# Mutating a minibinder against a DUF3006 protein

The target is a DUF3006 domain-containing protein from Cystobacterineae, possibly a single domain of it. Its binding site spans a helix bearing hydrophobic and basic side chains, together with neighboring strands and acidic loops.

Target sequence: MIAVIDQLDDDWAVLSTEDGEVRRVPRSALPARAREGDAVELDTMQLDPAATERLRSEIAAARARARKKSEPPGDL

Starting binder, 75 residues: MRRFLRRVKSRRMRRRLRRLMRRLPPEALRRVYVKLRRYARTIFREDPGNPDEVMRVLAEIFYEMLMKALEEVLQ

A model of the two together, with the target as the first chain:
């Protein structure tokens, strides 16, 4: 099961799944290189770089679509 | 999530978002909230100097997510 690191500080990490489950784990449970926005395999607590890249691409695409919709029309 | 809506400056957009939110089951809305928070953190981290623009973009993303979630519920 894949979770994403929503928050990460010196002591704690907050992980979330697609089902909406939110879980706190000690920072020490994650690899030292873990950053906010990284995907983690919950069975191993290891980073999944491919899943992270897919998420980043999804967010970029959604941002691009939203920018077009949120801009004021030039011909008002 | 209610803090997010207060930051949406467009009154029309706030009404549209609230209307969709009321139509979703709590678990579906929770899934959208988790996804929106993830997107918001990423986008604000990438563009910290333009919060008003980012908020307008996030409001549109939220609307898309709510619409998709509602379509899935109705199927």
């Amino acid at each position: 099961m894949i979770a994403v690191i929503d928050q990460l500080d010196d002591d704690w990490a907050v992980l979330s799944t697609e089902d909406g489950e939110v879980r706190r784990v000690p920072r020490s449970a994650l690899p030292a290189r873990a950053r906010e926005g990284d995907a983690v395999e919950l069975d191993t607590m290891q980073l999944d770089p491919a899943a992270t890249e897919r998420l980043r691409s999804e967010i970029a695409a959604a941002r691009a679509r939203a920018r077009k919709k949120s801009e004021p029309p030039g011909d008002l | 999530m209610r803090r997010f809506l207060r930051r949406v400056k467009s009154r029309r957009m706030r009404r549209r978002l609230r209307r969709l939110m009321r139509r979703l089951p709590p678990e579906a809305l929770r899934r959208v909230y988790v996804k929106l928070r993830r997107y918001a953190r990423t986008i604000f981290r990438e563009d910290p100097g333009n919060p008003d623009e980012v908020m307008r973009v996030l409001a549109e993303i939220f609307y898309e997510m709510l619409m998709k979630a509602l379509e899935e519920v109705l199927q």

Binder helix 3 lies across the target's strands and reaches target L55 and I59, while helix 4 follows the target helix from A62 to S70. Every structure and effect on binding described here comes from computation, not experiment. Each step mutates the template, the best binder so far.

## Step 1: R38Y, I43Y, R56H and E64W

Together, these mutations are predicted to weaken binding greatly. In the template, R38 forms a salt bridge with target D6 and a hydrogen bond with target S16, while E64 pairs with target R65. Aromatic rings cannot supply those charges, which may explain why the variant has no reliable docking position.

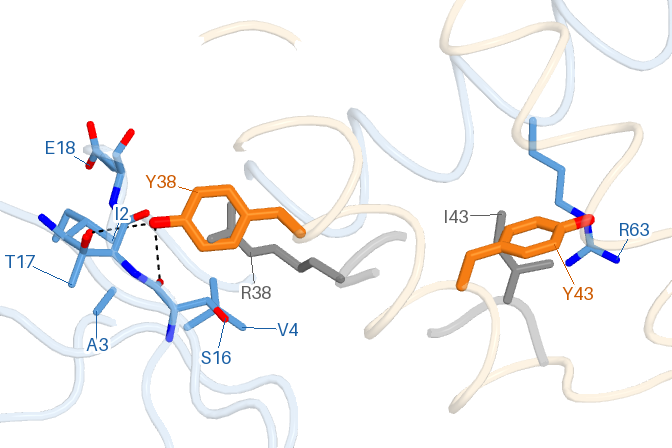
R38Y and I43Y near target V4, S16 and R63, with old side chains gray, new ones orange and target residues blue. Here and below, any dashes link polar atoms that lie close in one sampled model; the description keeps to bonds found in a majority of the models.

## Step 2: Y39L

Y39L is predicted to be very harmful. The tyrosine rests against target I59 and A62, and with leucine the binder cannot be placed confidently. Leucine is hydrophobic but probably too short to cover this patch.

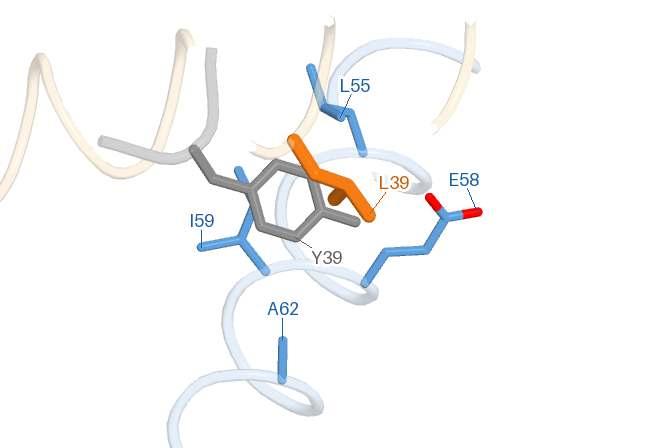
Y39L beside target L55, E58, I59 and A62.

## Step 3: V34G, I43Q, E46K and V54I

Predicted binding falls sharply with this set, and the docking becomes uncertain. Glycine removes the side chain that meets target G20, glutamine puts a polar group beside target I59, and lysine reverses the charge that pairs with target R63. Any of these could contribute.

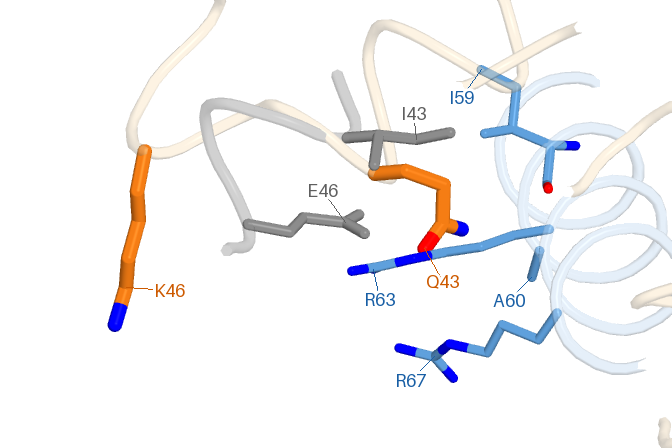
I43Q and E46K, overlaid on the template's pose, near target I59 and R63.

## Step 4: L36F

L36F is predicted to strengthen binding and joins the template. Neither side chain at this helix 3 position keeps contact with the target. Elsewhere, binder V34 gains target V22, and binder E46 switches its salt bridge from target R63 to R56. The effect appears indirect, perhaps through altered packing within the binder.

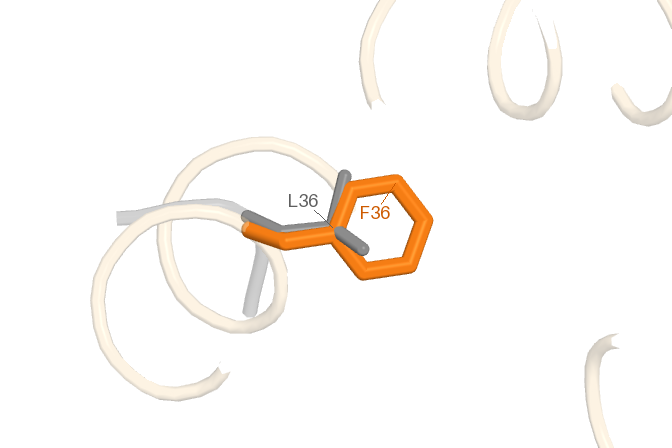
L36F, with no target residue near enough to draw.

## Step 5: R38M, R41Q, E46A and I61E

This combination is predicted to be severely harmful and gives no dependable complex. It removes the charges pairing binder R41 with target E36 and binder E46 with target R56, along with the hydrogen-bonding group of R38. I61E also brings an acid to target A62 and A66, a likely mismatch.

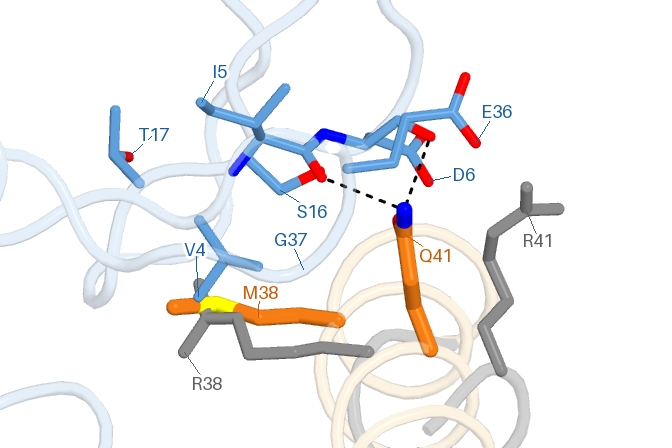
R38M and R41Q near target D6, S16, T17 and E36.

## Step 6: R23L, T42I, E60Q and Y63V

These mutations are predicted to be helpful, and all are carried forward. In helix 3, T42 meets only target I59, whereas I42 also reaches G37, L55 and R56. Binder Q60 keeps the contacts with target A66 and K69, and positions 23 and 63 make no lasting ones. Better filling of a largely nonpolar hollow by isoleucine is plausible, although its effect is not isolated.

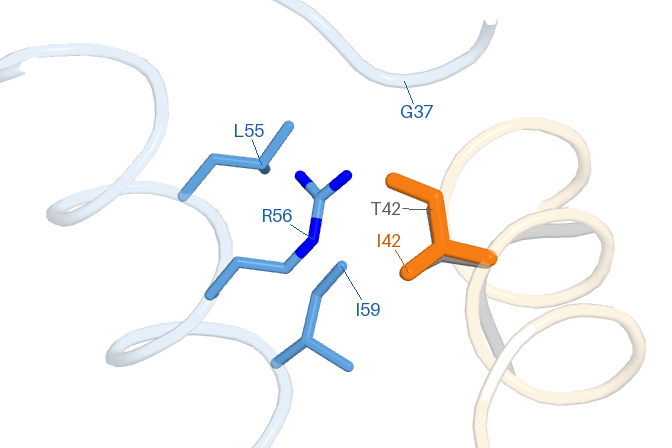
T42I among target G37, L55, R56 and I59.

## Step 7: R38L and E64I

The pair is predicted to weaken binding substantially. Binder L38 still touches target V4 but loses arginine's hydrogen bonds to S16 and T17. Binder I64 lies against target R65, without the salt bridges to R65 and K69. The binder shifts, and hydrophobic contact seems a poor substitute for these polar links.

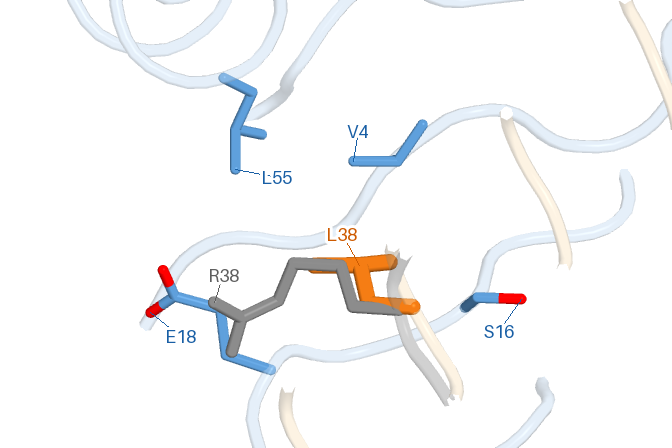
R38L near target V4, S16 and L55, with the old binder overlaid on the new pose.

## Step 8: Y39M

Y39M is predicted to do great harm. The ring that covers target I59 is gone, and no convincing binding mode remains. Since flexible methionine fares like leucine, the site probably needs more than hydrophobicity, perhaps a broad, rigid ring.

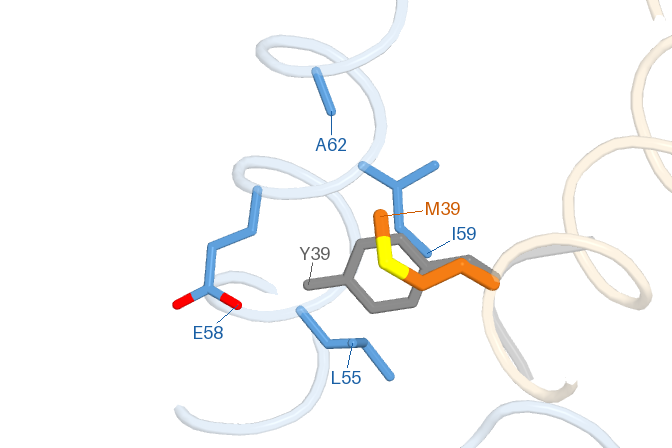
Y39M beside target L55, E58, I59 and A62.

## Step 9: R45H

Much weaker binding is predicted for R45H. Arginine, late in helix 3, holds target E36 by a salt bridge and a backbone hydrogen bond, despite the like charge of target R56 nearby. Histidine makes no persistent contact, presumably because it is shorter and mostly neutral.

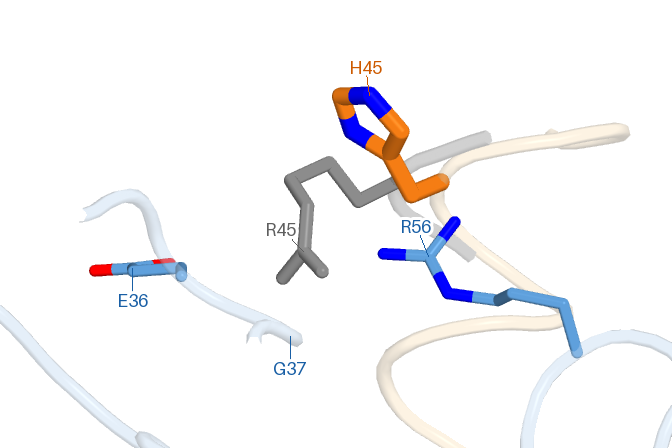
R45H near target E36, G37 and R56.

## Step 10: I42P, Q60Y, E71K and L74Q

This set is predicted to be highly harmful. Proline gives up the broad contact of I42, only grazes target I59 and may distort helix 3. Binder E46 also loses target R56. Binder Y60 retains target A66 and K69, and positions 71 and 74 lie off the interface, so proline is the likeliest cause.

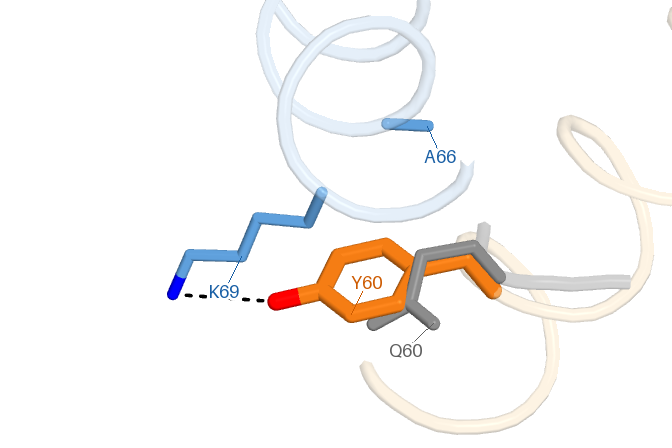
Q60Y beside target A66 and K69.

## Step 11: R38N, R41N, I42N and I61Q

These mutations are predicted to weaken binding severely, leaving the binder's placement unresolved. Asparagine probably cannot reach the target strands as the arginines do. Polar amides also replace the isoleucines facing target L55, I59 and A62.

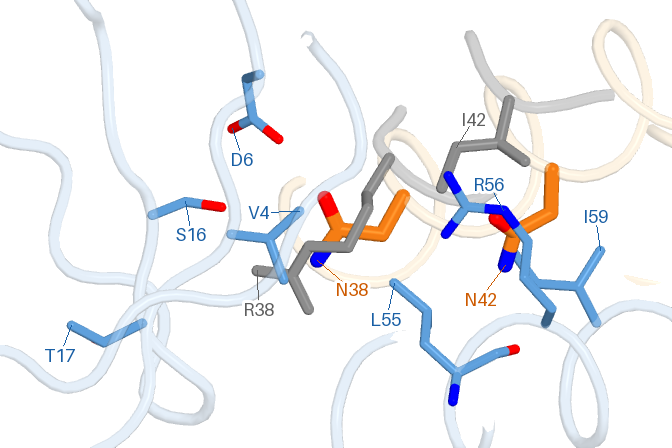
R38N and I42N, overlaid on the template's pose, near target S16, L55 and I59.

## Step 12: R31E, I43T, E46D and P48K

The prediction for this group is very harmful, with no trustworthy docking. Binder E31 may repel target D19, threonine offers target I59 less nonpolar surface, and aspartate shortens the acid that reaches target R56. Their effects cannot be separated.

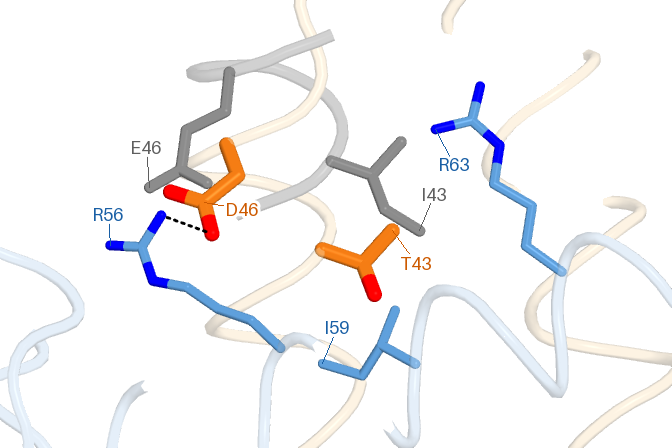
I43T and E46D near target R56, I59 and R63.

## Step 13: I42V, E53K, R56N and I61V

Binding is predicted to weaken greatly here, and the complex is poorly defined. The valines trim side chains that sit against the target helix. E53K replaces a salt bridge to target R67 with like charges, which may compound the loss.

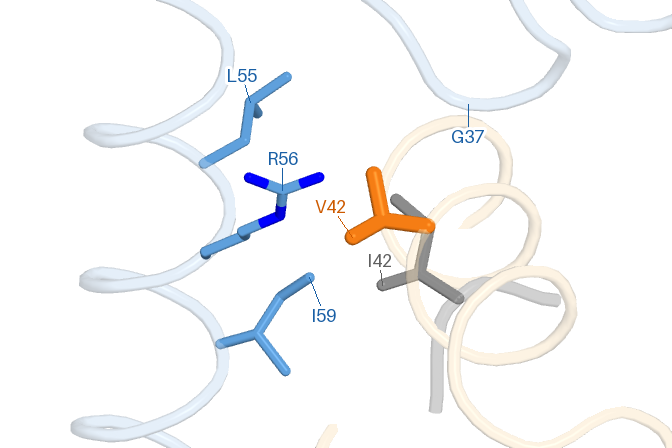
I42V among target G37, L55, R56 and I59.

## Step 14: R31H

R31H is predicted to be strongly harmful. This helix 3 arginine leans on target D19. Histidine keeps that contact, adds target G20 and hydrogen-bonds to the D19 backbone, so the contacts do not explain the result. Losing positive charge near an acidic loop is one possibility.

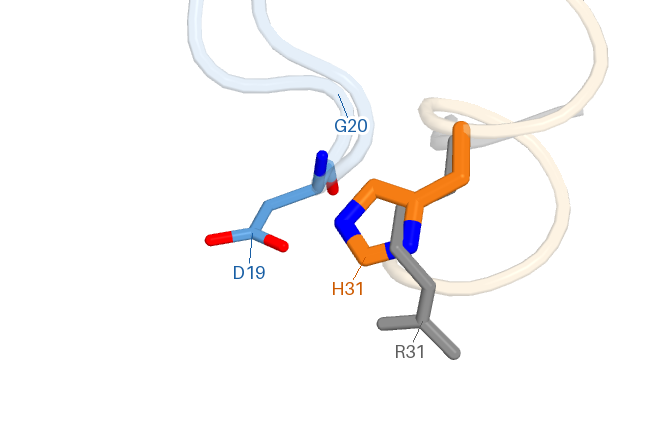
R31H beside target D19 and G20.

## Step 15: Y33I and R37F

Together, Y33I and R37F are predicted to strengthen binding, and both enter the template. Neither helix 3 position engages the target steadily, before or after. Binder R41 gains contact with target D6, while R38 loses a hydrogen bond to the target S16 backbone and E64 loses its salt bridge to target K69. These changes offer no clear explanation.

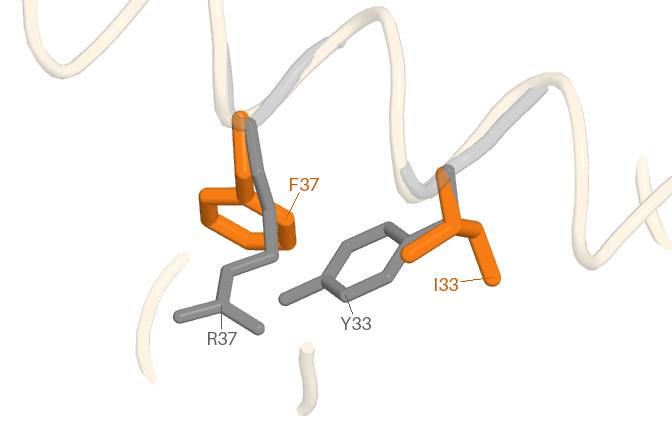
Y33I and R37F, with no target residue near enough to draw.

## Step 16: I42W and R45N

A large loss of binding is predicted for this pair. Tryptophan keeps target G37, R56 and I59 but loses L55, and asparagine lets go of target E36. Binder E46 also parts from target R56. Given R45H, losing the arginine could suffice, so the cost of tryptophan is uncertain.

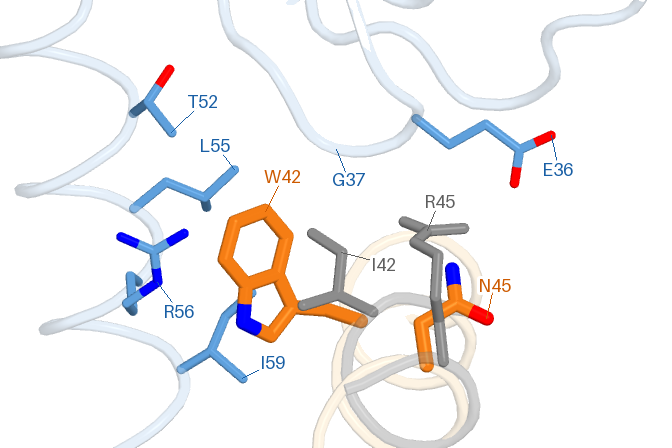
I42W and R45N near target E36, L55, R56 and I59.

## Step 17: Y39Q and E64T

These mutations are predicted to be very harmful and yield no credible binding mode. They remove the ring over target I59 and A62 and the salt bridge to target R65. The result agrees with the other Y39 replacements, though E64T may contribute.

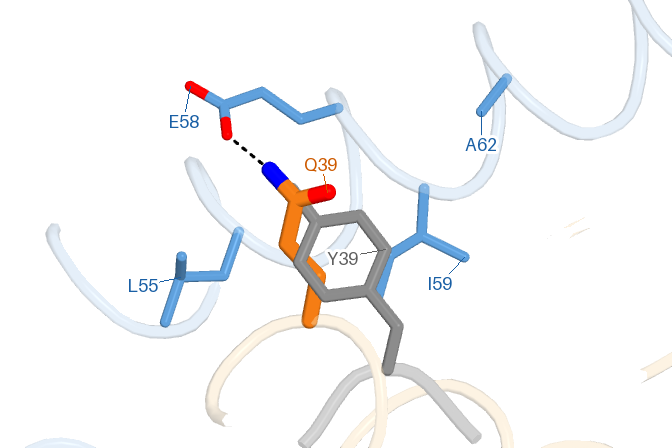
Y39Q beside target L55, E58, I59 and A62.

## Step 18: R38W and D47E

R38W with D47E is predicted to weaken binding sharply. Tryptophan spreads across target I2, V4, S16 to E18 and L55, but the binder shifts, losing the contacts of R30 and V34 with target G20. Binder E47 keeps the salt bridge to target R63 without the backbone hydrogen bond. Wider contact at one position may come at the expense of overall fit.

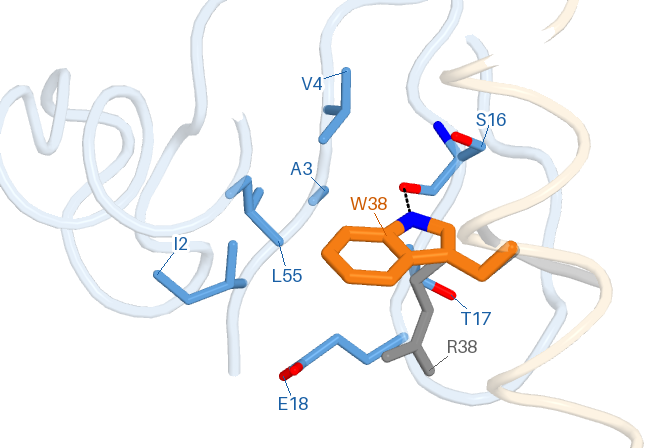
R38W near target I2, V4, S16 and E18, with the old binder overlaid on the new pose.

## Step 19: D47Y

D47Y is predicted to be harmful. From the loop after helix 3, aspartate makes a salt bridge and a backbone hydrogen bond with target R63, whereas tyrosine merely lies against it. Binder E64 also trades target R65 for K69. Charge pairing seems to suit position 47 better than bulk.

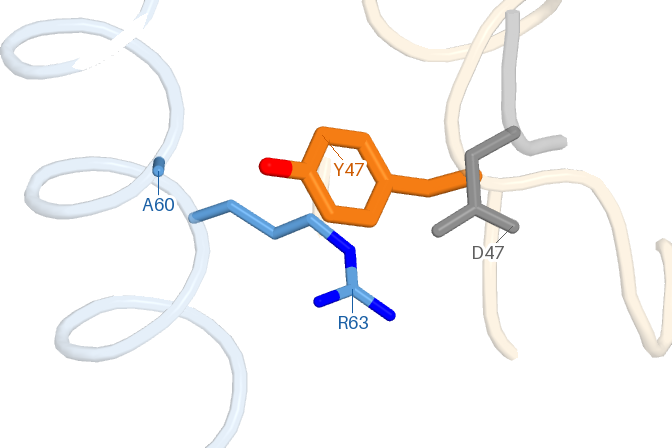
D47Y beside target A60 and R63.

## The final design

The best design is the template from step 15, carrying R23L, Y33I, L36F, R37F, T42I, E60Q and Y63V. It is predicted to bind far more strongly than the starting binder, through a confidently modelled interface.

Final sequence: MRRFLRRVKSRRMRRRLRRLMRLLPPEALRRVIVKFFRYARIIFREDPGNPDEVMRVLAQIFVEMLMKALEEVLQ

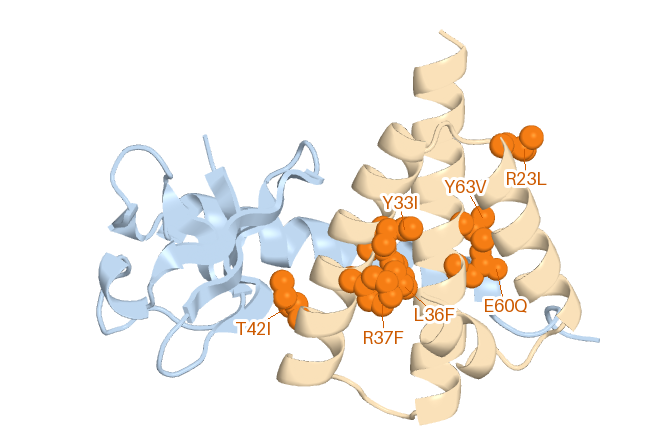
The final complex, with the target pale blue, the binder pale orange and mutated side chains as orange spheres.

## What the target wants from a binder

The predictions favor a hydrophobic center against target L55, I59, A62 and A66, built from tyrosine at binder position 39 and isoleucines at 42, 43 and 61. Around it they favor complementary polar groups: binder R38 toward target S16 and T17, R31, R41 and R45 toward target D19, D6 and E36, and acids at 46, 47, 53 and 64 toward the target helix's arginines. Single mutations support R31, Y39, R45 and D47, while the other preferences are inferred from combinations. Away from the interface, F36 and the pair I33 and F37 are also favored.

The predictions argue against replacing the Y39 ring with an aliphatic chain, exchanging interface arginines for shorter or aromatic residues, and removing or reversing paired charges. They also disfavor combinations that put proline or polar side chains into the hydrophobic center.